# Side-chain changes in a minibinder against a phage gp6-like connector protein

A methionine, flanked by leucines on a helical face, marks the binding site on the target, a phage gp6-like head-tail connector protein from Rhizobiaceae. An 85-residue minibinder lays two helices against this site. All structures and outcomes here are computed, with each verdict coming from a model's assessment of the interface and none from an experiment.

Target sequence: MDQTRRFDDLDGGEAAGTARLNLEARMTVLEIVSITSLAMALDTSENANVDHAKGIASLILDTVHHRCRELGMTDEGSQSAHRYADELLSTALLSLYPNG

Starting binder: SSPKEMIKEALREVVEFEEEVKEIRKELIVKKKILHLALRKAGKKPGLVKFIYVILKAIDEVYDMALEALAELEEEVEEEEAAAQ

Backbone model:
């Protein structure tokens, strides 16, 4: 059984193949952060300290990791998702807690 | 593989990706609805409000990425079909 040939699908459509990998990664992250945002909005514990924000960010990143594994994503796809989640978290949360 | 076989496989890829883009759109609409509900419930949580707006913008960007990728794939196949004539 030739099991290695599936890894060489990048030849004729490398730009499209990269875009589809990134789309899968971003869709995974967006699902998780959307659900997490609603959960945080419904949470009645309203503390605005850095420890709470770090906990939320850690939860999101852990959830991204687990979801990527559930979906059977490649290491490259999982790394793309993790990097994207880091970018989203950095953009939104660091402006409010710049000292950590 | 032959040029005709490559073109047939490319066309199958376009059809599959068109269906993926339709599913992506449906999923993004649901995510936007979830985020608008989250905004209404966020109240005076300025960190959460900013985060939600970042995600809403990211949703629009991802849909644009999907449409652009599909358009590029369709154009690539059309050019290959024309060159094979």
């Amino acid at each position: 059984m030739d099991q290695t040939r599936r890894f060489d699908d990048l030849d004729g459509g490398e730009a499209a193949g990269t875009a589809r990998l990134n789309l899968e990664a971003r869709m995974t992250v967006l699902e998780i952060v959307s659900i997490t945002s609603l959960a945080m909005a419904l949470d009645t514990s309203e503390n605005a300290n850095v420890d709470h924000a770090k906990g939320i960010a850690s939860l999101i990143l852990d959830t991204v990791h687990h979801r990527c594994r559930e979906l059977g994503m490649t290491d490259e796809g999982s790394q793309s998702a993790h990097r994207y989640a880091d970018e989203l978290l950095s953009t939104a949360l660091l402006s409010l807690y710049p000292n950590g | 593989s032959s040029p005709k076989e490559m073109i047939k496989e490319a066309l199958r890829e376009v059809v599959e990706f068109e269906e993926e883009v339709k599913e992506i759109r449906k999923e993004l609409i649901v995510k936007k609805k979830i985020l608008h509900l989250a905004l209404r419930k966020a109240g005076k949580k300025p960190g959460l409000v900013k985060f939600i707006y970042v995600i809403l913008k990211a949703i629009d960007e991802v849909y644009d990425m999907a449409l652009e990728a599909l358009a590029e794939l369709e154009e690539e196949v059309e050019e290959e079909e024309a060159a094979a004539q």

Each variant mutates the binder and is compared with the baseline, the best design up to that point.

1. What does G47Y do early in helix 2? Prediction: The modelled interface improves. Glycine only grazes target Leu96, whereas tyrosine lies against target Ala48, Leu96 and Tyr97, and binder Lys50 gains contact with target Ala92. The ring probably fills space that glycine leaves empty. G47Y joins the baseline.

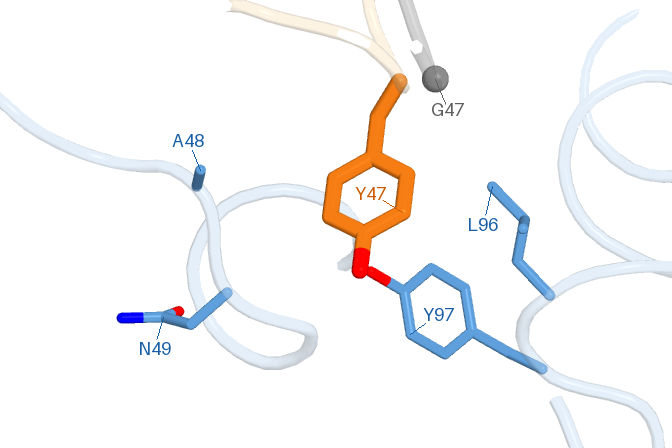
G47Y beside target Ala48, Leu96 and Tyr97, with the old residue gray, the new one orange and target residues blue. Here and below, any dashes link polar atoms that lie close in one sampled model; the text goes by what most predictions agree on, which may be fewer bonds.

2. Does shortening an acid in helix 1 with E20D matter? Prediction: The result is essentially unchanged, and the baseline stays. Neither acid holds a steady target contact in this comparison. Elsewhere, binder Tyr47 trades target Ala48 for Ala92.

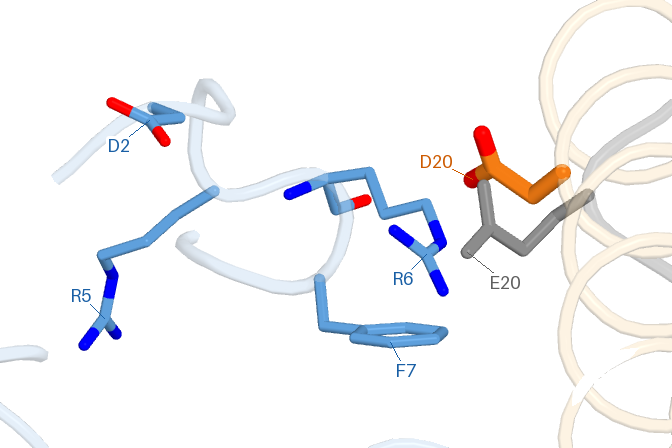
E20D with target Asp2, Arg5, Arg6 and Phe7.

3. How does L37K, which adds a charge to helix 1, fare? Prediction: It is favored by the calculation and carried forward. Both side chains rest on target Leu38. Lysine's hydrocarbon stem can pack while its charged tip stays in water, but the unchanged contact does not explain the gain.

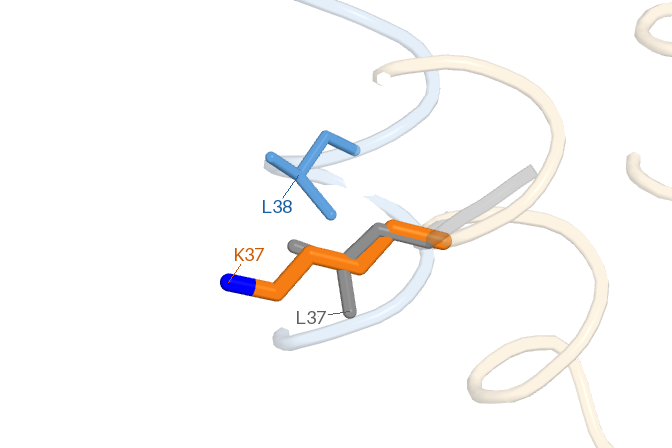
L37K next to target Leu38.

4. What follows from K31R in helix 1? Prediction: The mutation is computed to be neutral and is not kept. Lysine touches target Leu30, Glu31 and Ser34. Arginine forms a salt bridge with Glu31 and keeps Ser34 but leaves Leu30, while binder Lys50 loses target Ala92. The lost packing may offset the new charge pair.

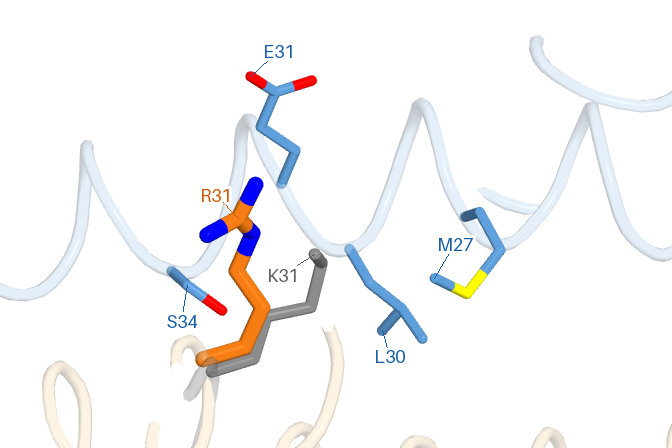
K31R among target Met27, Leu30, Glu31 and Ser34.

5. What happens when L48V shortens a side chain in helix 2? Prediction: The modelled interface holds level, so the baseline keeps leucine. Valine retains target Met40 and Ala41 but gives up Ser37, as does binder Ala38. Binder Lys50 picks up target Ser95. A smaller hydrophobic group appears sufficient here.

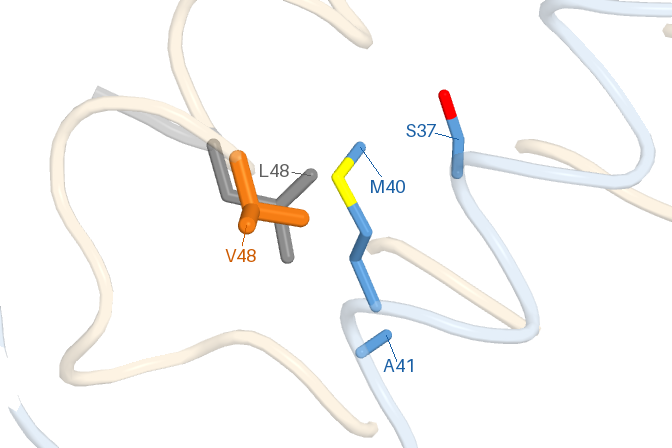
L48V facing target Ser37, Met40 and Ala41.

6. How does E20D fare now that the binder carries Lys37? Prediction: The calculation shows no real preference, and glutamate stays. This time both acids form a salt bridge with target Arg20, suggesting that either length can reach it.

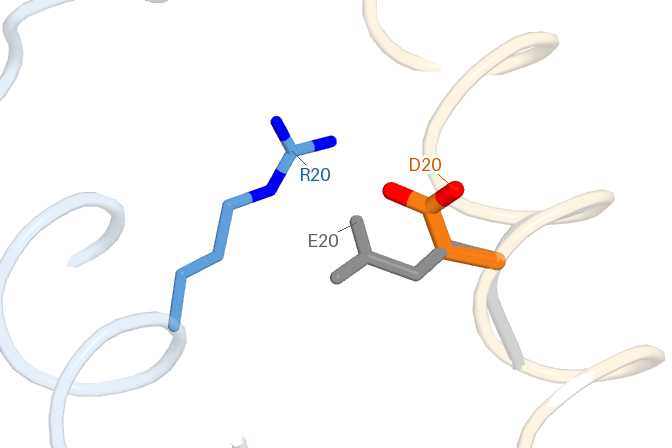
E20D beside target Arg20.

7. Does I34M in helix 1 make a difference? Prediction: Expected binding is about the same, and the baseline stands. Methionine keeps isoleucine's contacts with target Ser34 and Leu38 and adds Ile35, while binder Ala38 loses target Ser37. Reaching another residue need not bring a net benefit.

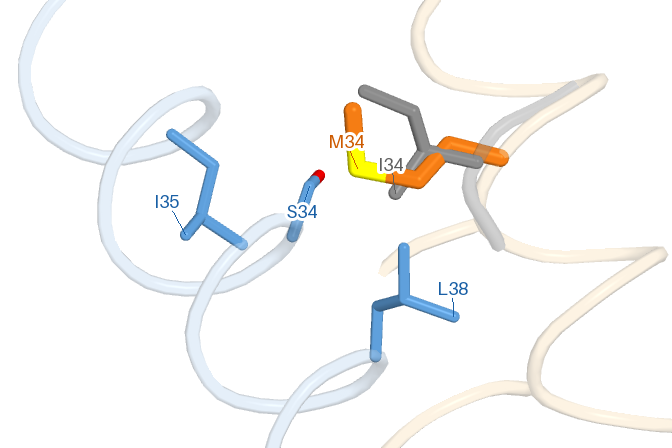
I34M with target Ser34, Ile35 and Leu38.

8. What comes of trimming one carbon from helix 2 with I55V? Prediction: It is predicted to boost binding and enters the baseline. Both residues touch target Val33, so the differences lie elsewhere. Binder Ile24 gains target Leu23, and binder Tyr47 exchanges target Ala48 for Ile56 and a hydrogen bond to the backbone of target Leu89. The smaller residue may let the helices settle more snugly.

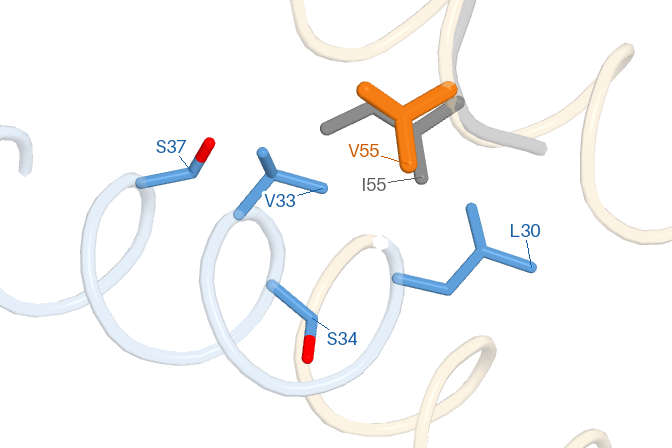
I55V near target Leu30, Val33, Ser34 and Ser37.

9. What is the effect of E80L, near the binder's C-terminus? Prediction: It is strongly disfavored by the calculation and dropped. Neither residue has a steady target contact, and binder Lys50 even gains target Leu96. The contacts do not account for the decline.

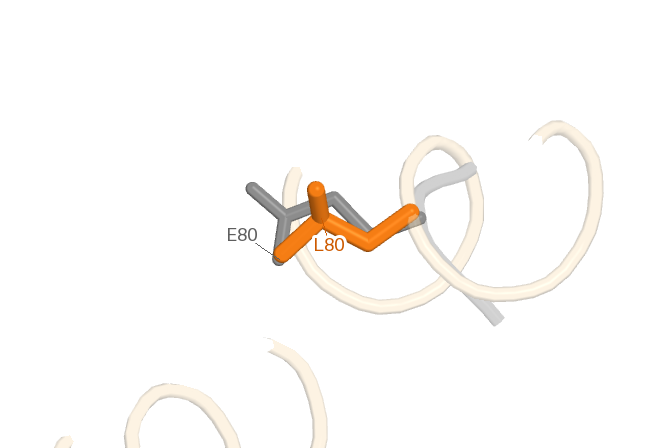
E80L, with the old binder laid onto the new pose and no target residue close enough to draw.

10. How does the design respond to F17A in helix 1? Prediction: The modelled interface deteriorates sharply, so phenylalanine stays. Its ring lies against target Arg20, whereas alanine meets target Phe7, as do binder Val21 and Ala69. Binder Ala66 loses target Leu23. Removing the ring seems to rearrange this end of the interface.

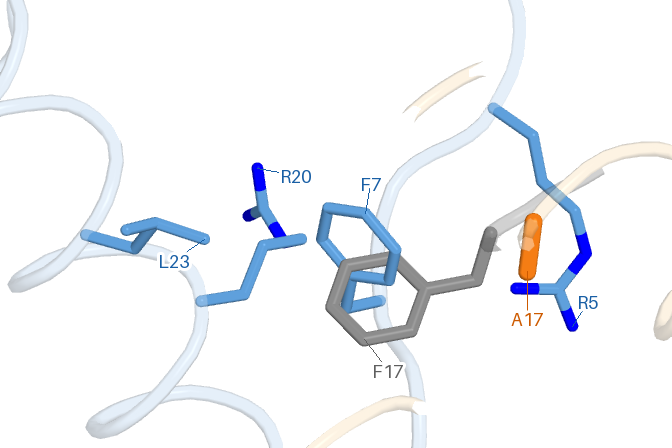
F17A with target Arg5, Phe7, Arg20 and Leu23.

11. What does L48G do in helix 2? Prediction: It is computed to be highly unfavorable and is discarded. Leucine covers target Ser37, Met40 and Ala41, but the glycine variant cannot be placed reliably on the target. Since valine was tolerated on an earlier baseline, the likely cause is the complete loss of side-chain packing, perhaps with a less stable helix.

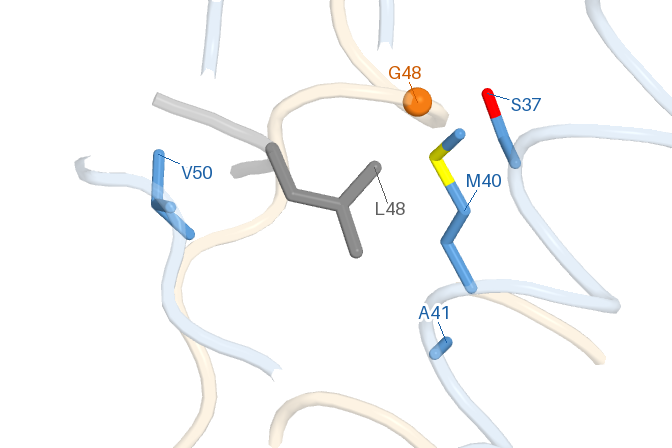
L48G laid onto the earlier design's pose, near target Ser37, Met40, Ala41 and Val50.

12. Does L73V, late in helix 2, matter? Prediction: It is predicted to diminish binding and is not kept. Leucine has no steady partner, while valine brushes target Leu10 and Ala16, and binder Met65 gains target Leu23. These contacts offer no clear reason, though valine's lower helix propensity may contribute.

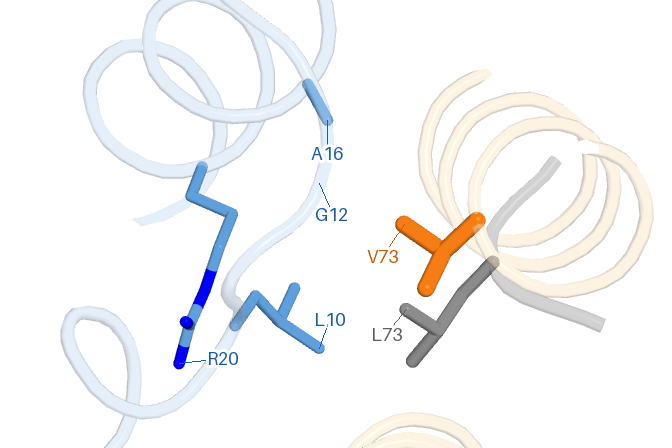
L73V near target Leu10, Gly12, Ala16 and Arg20.

13. What if V62Y puts a ring midway along helix 2? Prediction: The calculation heavily disfavors it, and valine remains. Tyrosine keeps valine's contacts with target Arg26 and Leu30, adds Leu23 and Met27, and hydrogen-bonds to the Leu23 backbone. However, binder Ile24, Glu27 and Tyr47 lose target Leu23, Met27 and Ile56, respectively. The bulky ring probably gains its contacts by displacing others.

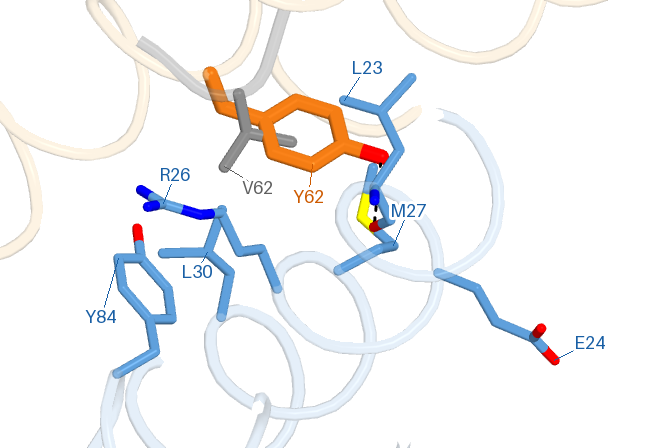
V62Y among target Leu23, Arg26, Met27 and Leu30.

14. How does I59H in helix 2 turn out? Prediction: The modelled interface deteriorates greatly, and the baseline is retained. Both residues touch target Leu30, but polar histidine is probably a poorer partner for it. Among other shifts, binder Lys31 loses target Ser34, and binder Tyr47 moves from target Ala53 and Ile56 to Ala48.

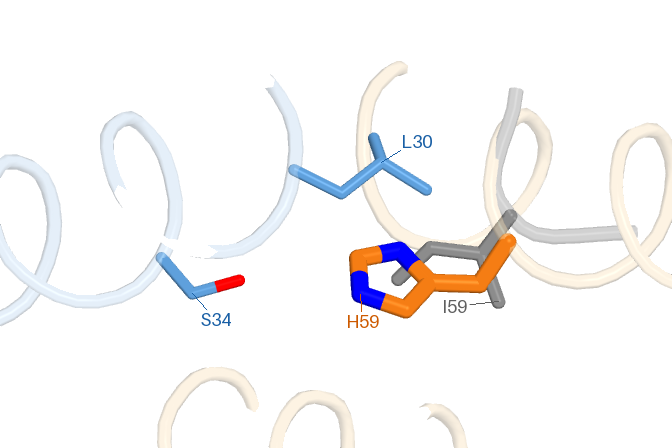
I59H beside target Leu30 and Ser34.

15. What happens when F17L replaces the ring with a branched chain? Prediction: It is computed to be unfavorable, though less so than alanine, and is set aside. Leucine only skims target Arg20, where phenylalanine makes fuller contact. Binder Lys50 and Met65 gain target Leu96 and Leu23, respectively, without making up the difference. A broad, flat ring may suit the arginine better.

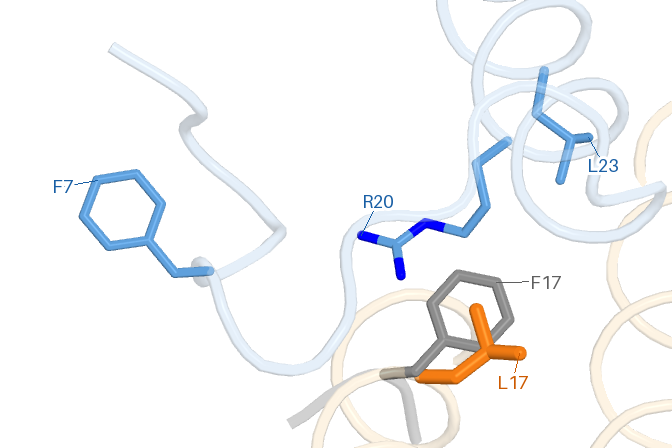
F17L with target Phe7, Arg20 and Leu23.

16. What does K41I do toward the end of helix 1? Prediction: It is predicted to diminish binding severely, so lysine stays. Both residues contact target Ala41 and Leu42. Yet binder Lys37 loses target Leu38, and binder Tyr47 loses target Ile56 and its hydrogen bond to target Leu89. Stiff, branched isoleucine may shift how the binder sits.

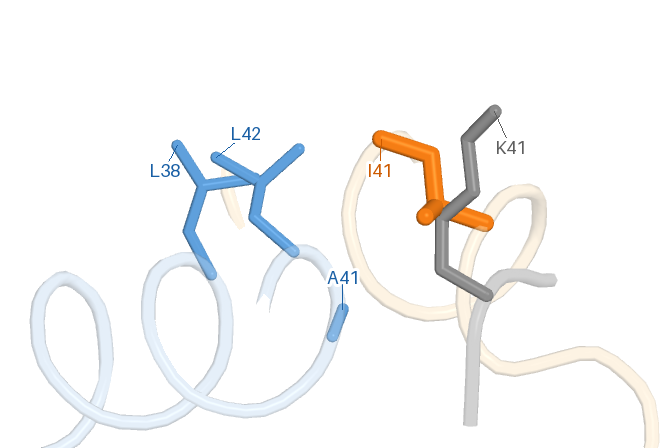
K41I near target Leu38, Ala41 and Leu42.

The best design overall is L37K/G47Y/I55V. Its interface is confidently modelled and is computed to be far more favorable than that of the starting binder.

Final binder: SSPKEMIKEALREVVEFEEEVKEIRKELIVKKKILHKALRKAGKKPYLVKFIYVVLKAIDEVYDMALEALAELEEEVEEEEAAAQ

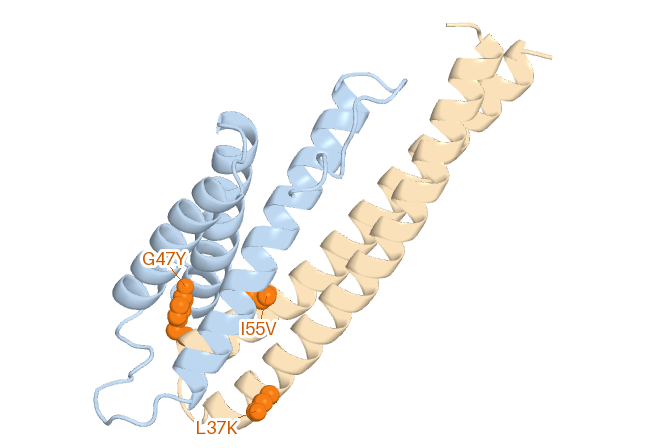
The final complex, with the target pale blue, the binder pale orange and the side chains of L37K/G47Y/I55V as orange spheres.

The predictions favor a binder that covers the target's helical strip of Leu23, Met27, Leu30, Val33 and Leu38 with modest hydrophobic groups. Binder Ile24, Leu28 and Ile34 contribute from one helix, and Val55, Ile59 and Val62 from the other. At one end, binder Tyr47 fits among target Ala53, Ile56, Ala92, Leu93 and Leu96 and bonds to the Leu89 backbone, with binder Phe51 and Val54 packing nearby. At the other, target Arg20 meets the ring of binder Phe17 and an acid of either length at binder position 20.

On the binder, the calculation also prefers lysine to the hydrophobic residues compared at positions 37 and 41, and accepts leucine or valine at 48. It argues against glycine at 48, smaller aliphatic residues at 17, histidine at 59 and tyrosine at 62. Binder Leu73 and Glu80 are also better left in place than changed to valine and leucine, even though neither has a steady target contact.